The target is an OmpA-like domain-containing protein from Alphaproteobacteria.

Target sequence: MFRRYPLLIALSVGLALATSVGAQQTNADTLKIYFQTGSAGISSDGRGTLDQAARLFRDGNPIVMIVAGGADTVGKPDYNLRLSIWRAQAVADGLVERGIPVDRLQVLGRGTSELAVETDDGIAKRENRVVEISWR

Starting nanobody (VHH), numbered sequentially along the chain: EVQLLESGGGEVQPGGSLRLSCAASGFTFSDYAMSWYRQAPGKQREWVSVILSGGSTAYAESVKGRFTISRDNAKNTLYLQMSSLRAEDTAVYYCAKYDLYNLLDPDYWGQGTLVTVKP

This is the structural model for those sequences.
Amino acid sequence: MFRRYPLLIALSVGLALATSVGAQQTNADTLKIYFQTGSAGISSDGRGTLDQAARLFRDGNPIVMIVAGGADTVGKPDYNLRLSIWRAQAVADGLVERGIPVDRLQVLGRGTSELAVETDDGIAKRENRVVEISWR
Amino acid sequence: EVQLLESGGGEVQPGGSLRLSCAASGFTFSDYAMSWYRQAPGKQREWVSVILSGGSTAYAESVKGRFTISRDNAKNTLYLQMSSLRAEDTAVYYCAKYDLYNLLDPDYWGQGTLVTVKP
Repeated sequence: MFRRYPLLIALSVGLALATSVGAQQTNADTLKIYFQTGSAGISSDGRGTLDQAARLFRDGNPIVMIVAGGADTVGKPDYNLRLSIWRAQAVADGLVERGIPVDRLQVLGRGTSELAVETDDGIAKRENRVVEISWR
Repeated sequence: EVQLLESGGGEVQPGGSLRLSCAASGFTFSDYAMSWYRQAPGKQREWVSVILSGGSTAYAESVKGRFTISRDNAKNTLYLQMSSLRAEDTAVYYCAKYDLYNLLDPDYWGQGTLVTVKP
């Protein structure tokens, strides 16, 4: 994904309106923590990402950070929803320990909705065992 | 000592509504995630819904759109609003408390309240 660019020309309003479009927009700046199958344990790499998120919070003072948990498609949907919530909560707890106020966090679990990599049911996929941290 | 006391169960017709309550004591209620579980006769206990300490919720697919979990931290009370009830919702419903570290397996349970949806 992404890089940025250009611009605008003229009063002719050429469509240099590019922009905006931004479109795209979006998602370039999320932080990700990955998990082993069936686990909400945060690895040393994940703790480094929590440190990075805390620095970003201090420097940018975002209105809110959103902590969204996911799971791969191994296991039943209700189990994966509960696991994704647990992962998200574990990450949120780590952010609070690093000084982020709890009222500036939104925590949710997506289960197997909105997979990072689309797979059939029953497929282990590390990229889907993830908590994504975003902010506004 | 942690105590969880459910109430609000009873008999109801299909399509009806009930609200379950769970009075909690013996811990700082607002710090903990809470859940409802249910157990139908002859079946294993199954998860129904969870509410996190910050208010986020999730639901088992079988009840999504029909049940609403909520909490009143000032009253130390957990609720389950059930609507559009069906015969398969007949079960003993349990209030459950998690610890701070494991959100898959509750550490304390209430005694349960029976919900019967008449055929």

All structures and binding effects described here are computational predictions, and none was measured experimentally.

## Round 1: Y101N

Y101, in the binder's CDR3, made a backbone hydrogen bond to target W86. Replacing it with asparagine was expected to enhance affinity, so Y101N entered the working design.

N101 only grazed W86, and the contacts do not explain the gain. One possibility is that a bulky aromatic side chain was a burden at this point in the loop.

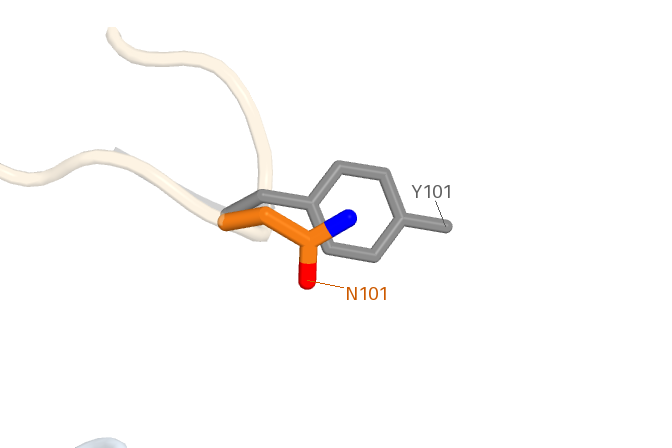
Y101N, with the old side chain in gray and the new one in orange; target residues, blue in close-ups, are too distant to appear here. Only one of the repeated predictions is pictured each time, with dashes for its possible hydrogen bonds; the description keeps to bonds found in a majority of the models.

## Round 2: L52F + L103F

Two binder leucines became phenylalanines. L52 in CDR2 had rested against target I85 and V107, and L103 in CDR3 against target W86 and Q89. The pair was expected to reduce affinity sharply and was dropped.

F52 lay against I85 and Q89, while F103 kept only W86. Binder S56 lost its hydrogen bond to the V107 backbone, binder N102 its packing against W86, and binder L104 its backbone hydrogen bond to target R82. The rigid rings may have displaced both loops, though the damage cannot be assigned to either substitution.

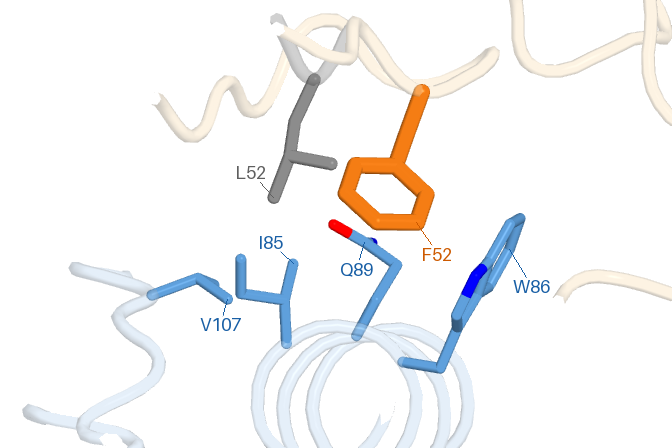
L52F beside target I85, W86, Q89 and V107.

## Round 3: L52M

Binder L52, with its contacts to target I85 and V107, was next changed to methionine alone. This was expected to reduce affinity greatly, and the working design kept leucine.

M52 touched I85 and target Q89, and binder S56 picked up packing against V107. In CDR3, N102 again lost its packing against target W86, and L104 its backbone hydrogen bond to target R82. Methionine is longer than leucine, and its fit here may have conflicted with the way this CDR3 sat on the target helix.

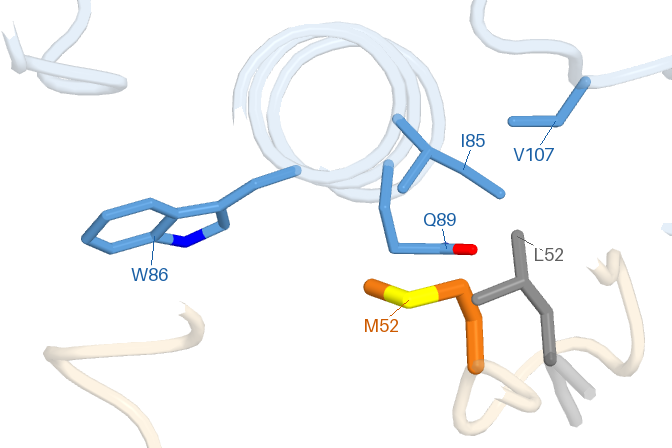
L52M with target I85, W86, Q89 and V107.

## Round 4: L103I

Isoleucine replaced binder L103, which had contacted target W86 and Q89. The substitution was expected to reduce affinity and was not kept.

I103 held on to W86 but not Q89. Packing also disappeared between binder A58 and target I85, and between binder N102 and W86. The two isomers are equal in size, so shape is the likely cause: isoleucine branches at the beta carbon, which restricts the neighboring backbone.

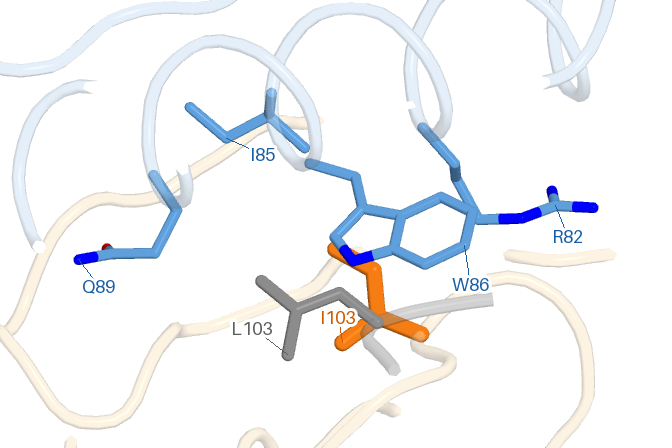
L103I among target R82, I85, W86 and Q89.

## Round 5: S53R

S53 in the binder's CDR2 had no consistent contact with the target. An arginine there was expected to leave affinity about unchanged, and the working design stayed as it was.

R53 formed a salt bridge with target D93, while binder L104 lost its packing against target Y79 and L83. The gain and loss may have cancelled out. Exposed salt bridges also often add little, because both charges are already well solvated.

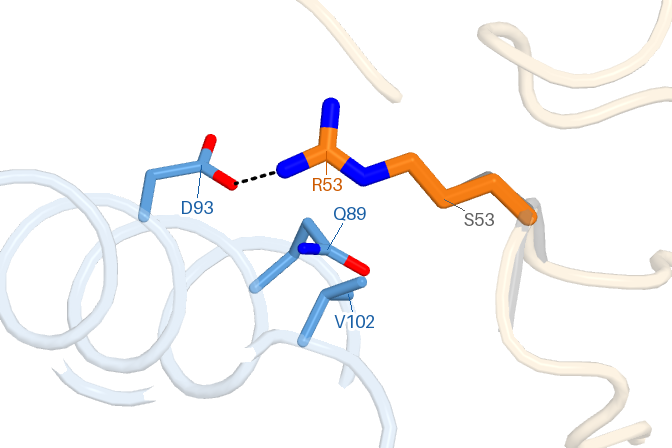
S53R near target Q89, D93 and V102, with the old binder overlaid on the new pose.

## Round 6: L52W

Tryptophan took the place of binder L52 against target I85 and V107. It was expected to reduce affinity by a wide margin and was discarded.

The variant could not be placed reliably on the target, so there were no new contacts to interpret. The large indole ring may simply have exceeded the available room.

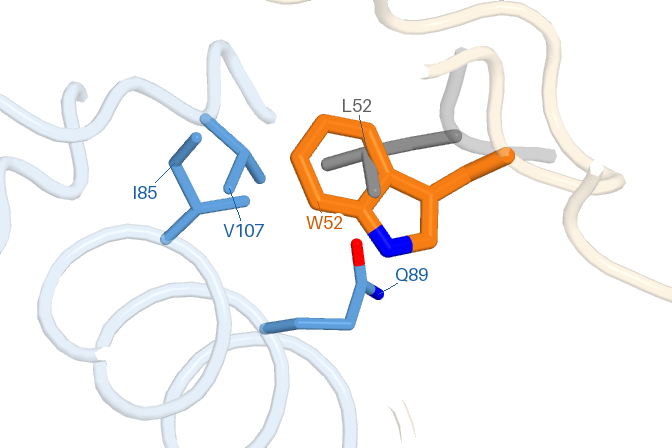
L52W with target I85, Q89 and V107.

## Round 7: L52M + L104D

This round combined substitutions in the binder's CDR2 and CDR3. L52 had touched target I85 and V107, while L104 had lain against target Y79, R82, L83 and W86, with a backbone hydrogen bond to R82. Together they were expected to enhance affinity, and both joined Y101N in the working design.

M52 spanned target I85, W86 and Q89. D104 retained the Y79 contact and the backbone bond to R82, and binder V50 gained packing against R82. Binder S56 settled against I85 and exchanged its hydrogen bond to the V107 backbone for a backbone bond to Q89. Binder N102 and L103 lost their packing against W86 and Q89, respectively.

Since L52M alone had fared badly, L104D made the difference in the methionine background, although it was never tried with L52. The smaller aspartate may have let both loops settle in a way that suited methionine. Its charge could also complement R82, but no salt bridge was modelled.

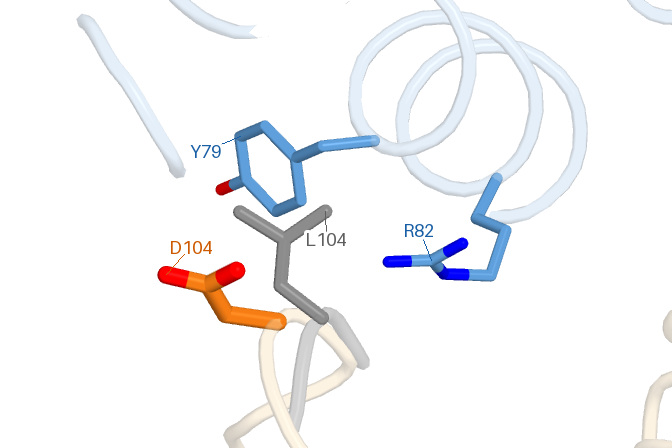
L104D beside target Y79 and R82, with the old binder overlaid on the new pose.

## Round 8: S53R

Binder S53 still lacked a stable target contact when arginine was tried in the updated working design. This time it was expected to reduce affinity strongly, so serine stayed.

The salt bridge to target D93 formed again. However, binder S56 gave up its hydrogen bonds to target Q89 and returned to the backbone of target V107, and binder V50 left target R82. Binder A58 and L103 gained contacts with target L81 and L83, respectively. Reaching D93 apparently undid part of the arrangement established in round 7.

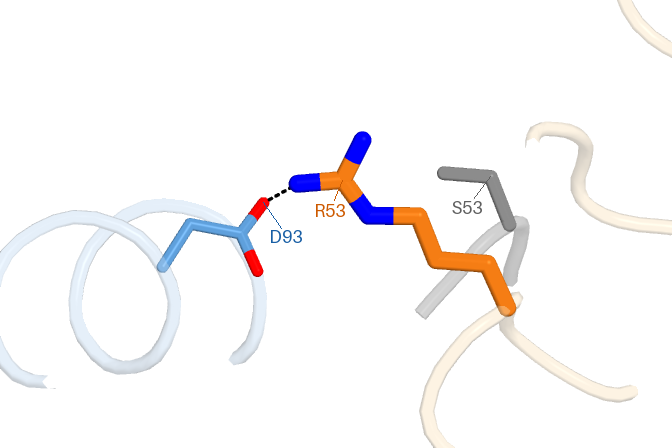
S53R with target D93.

## Round 9: L103V

Binder L103 now sat against target R82 and W86 and made a backbone hydrogen bond to R82. Shortening it to valine was expected to reduce affinity, and leucine was retained.

V103 kept those interactions and added target Y79 and L83. Binder A33 and Y98 also reached W86, while binder V50 lost R82. The broader contact does not explain the result, but valine shares isoleucine's beta branch, which may suit this position poorly.

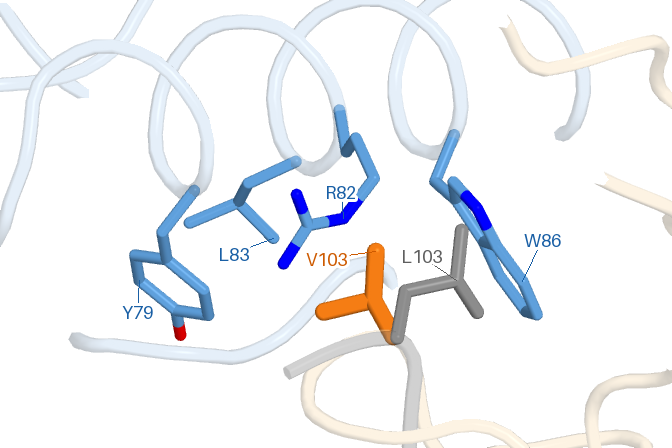
L103V among target Y79, R82, L83 and W86.

## Round 10: S35T + T57I

S35 in the binder's CDR1 had only brushed target R82, and T57 in CDR2 had similarly slight contact with target I85. Changing both was expected to reduce affinity severely, and neither was carried forward.

No dependable binding geometry emerged. Added bulk at either site might have disturbed the nanobody's own packing, but the two effects cannot be separated.

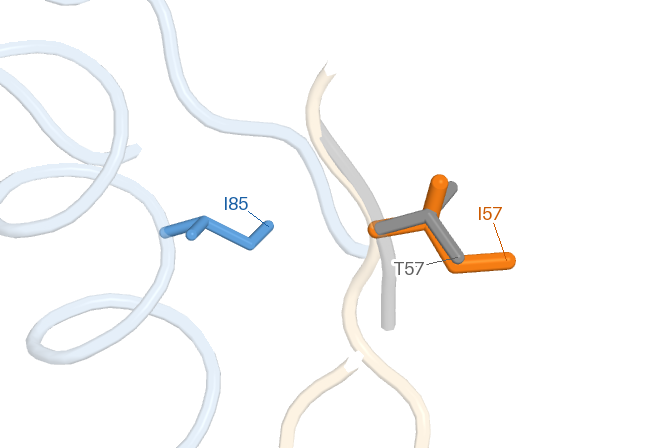
T57I near target I85, with the variant superimposed on the earlier design's pose.

## Round 11: N101W

Binder N101, in marginal contact with target W86, became tryptophan. The change was expected to reduce affinity greatly, so asparagine remained.

The modelled complex was too uncertain to supply contacts. Asparagine had now outperformed both tyrosine and tryptophan, suggesting that a small polar residue suits this position better than a large aromatic one.

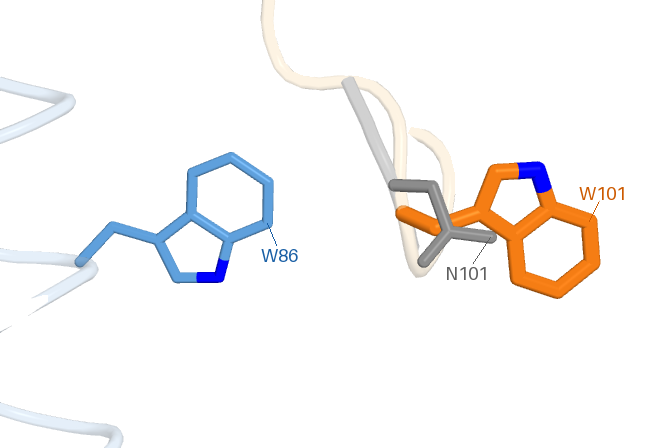
N101W near target W86, with the variant superimposed on the earlier design's pose.

## Round 12: S56A

Binder S56 lay against target I85 and V107 and made both backbone and side-chain hydrogen bonds to target Q89. Removing its hydroxyl was expected to enhance affinity, and S56A was added to the working design.

A56 nestled against I85, Q89 and V107 and preserved the backbone bond. Neighboring binder G55 gained its own backbone hydrogen bond to Q89. A methyl group probably matched the nonpolar I85 and V107 surface better, while the backbone met Q89's need for polar partners.

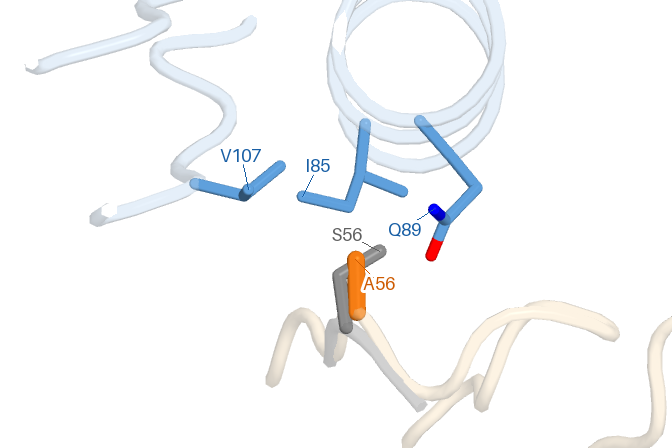
S56A with target I85, Q89 and V107.

## Round 13: S53R + L103V

Binder S53 had no persistent target partner, whereas binder L103 contacted target R82 and W86 and made a backbone hydrogen bond to R82. The double substitution was expected to reduce affinity and was set aside.

The binder shifted on the target. R53 touched target Q89 and formed the salt bridge to target D93, while V103 met target A40 and W86 but lost R82. Binder A33, A58 and E61 gained contacts, but binder V50 lost R82 and binder G55 lost its bond to Q89. The new interactions may have been a poor trade for those around R82 and Q89, though neither substitution can be blamed alone.

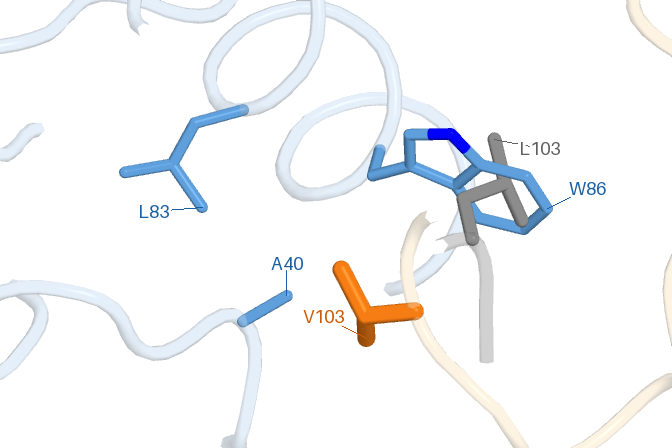
L103V with target A40, L83 and W86, with the old binder overlaid on the new pose.

## Round 14: N102V

Valine replaced binder N102, which by now only skimmed target W86. This was expected to reduce affinity sharply, and the working design was left unchanged.

V102 was just as peripheral, but the binder moved and its A58 gained contact with target L81. These contacts do not account for the loss. Asparagine tolerates backbone conformations that valine disfavors, so it may have been supporting the shape of CDR3.

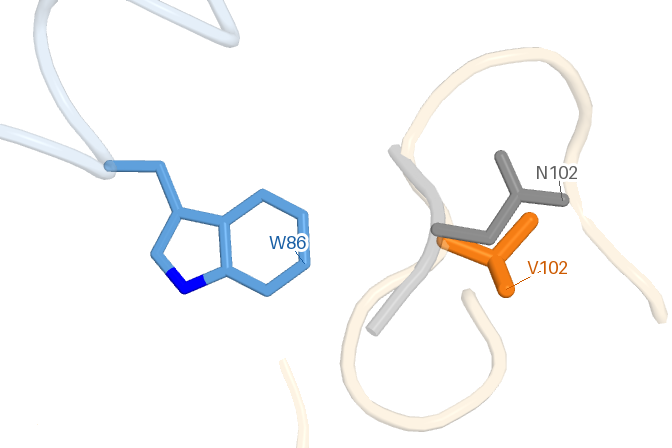
N102V beside target W86.

## Round 15: L100S

Binder L100 also made only glancing contact with target W86. Serine in its place was expected to reduce affinity and was not adopted.

S100 remained at the fringe of W86, but binder Y98 and L103 both lost their packing against target R82. The leucine may have braced CDR3 so that these neighbors could reach the target.

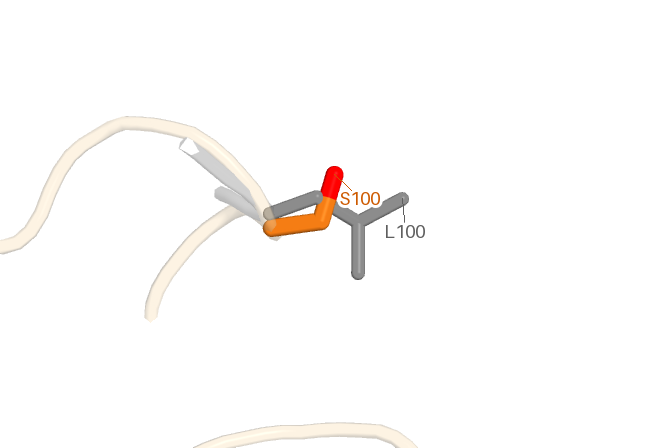
L100S, with no target residue near enough to be drawn.

## The final design and what the target favors

The best design was the working design from round 12, carrying L52M + S56A + Y101N + L104D. Together these substitutions were expected to enhance affinity greatly over the starting nanobody, and the interface was predicted with confidence.

Final sequence: EVQLLESGGGEVQPGGSLRLSCAASGFTFSDYAMSWYRQAPGKQREWVSVIMSGGATAYAESVKGRFTISRDNAKNTLYLQMSSLRAEDTAVYYCAKYDLNNLDDPDYWGQGTLVTVKP

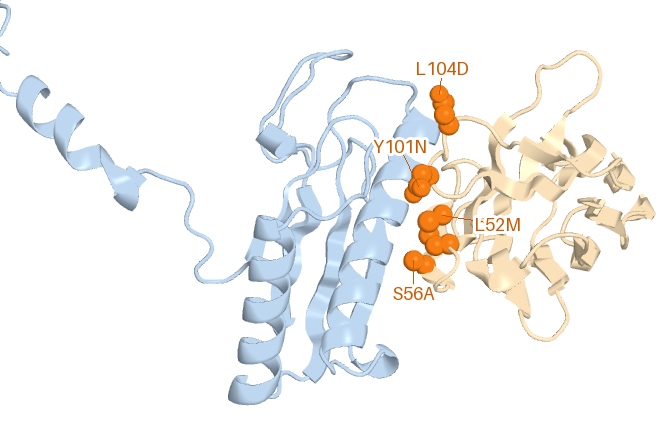
The final complex, with the target in pale blue, the binder in pale orange and the side chains that differ from the start as orange spheres.

The predictions favor a binder that covers the target's helical face from D78 to Q89, along with strand residue V107. Target R82 is central: binder W47, V50, Y98 and L103 surround it, Y98 hydrogen-bonds to it, and L103 and D104 add backbone hydrogen bonds. The aromatic framework residue W47 also covers target D78 and L81.

In the binder's CDR2, the favored pattern is nonpolar side chains around target I85, supplied by M52, A56 and A58, with backbone bonds from G55 and A56 to target Q89. Flexible methionine at 52 was favored only alongside aspartate at 104, which sits against target Y79. In CDR3, the predictions favor leucine at 103 against target W86, and L100, N101 and N102 despite their scant target contact.

The predictions argue against aromatics at binder positions 52 and 101, beta-branched residues at 102 and 103, serine at 100, and the S35T + T57I pair. Arginine at 53 reached target D93 each time it was tried, yet no design carrying it improved predicted affinity.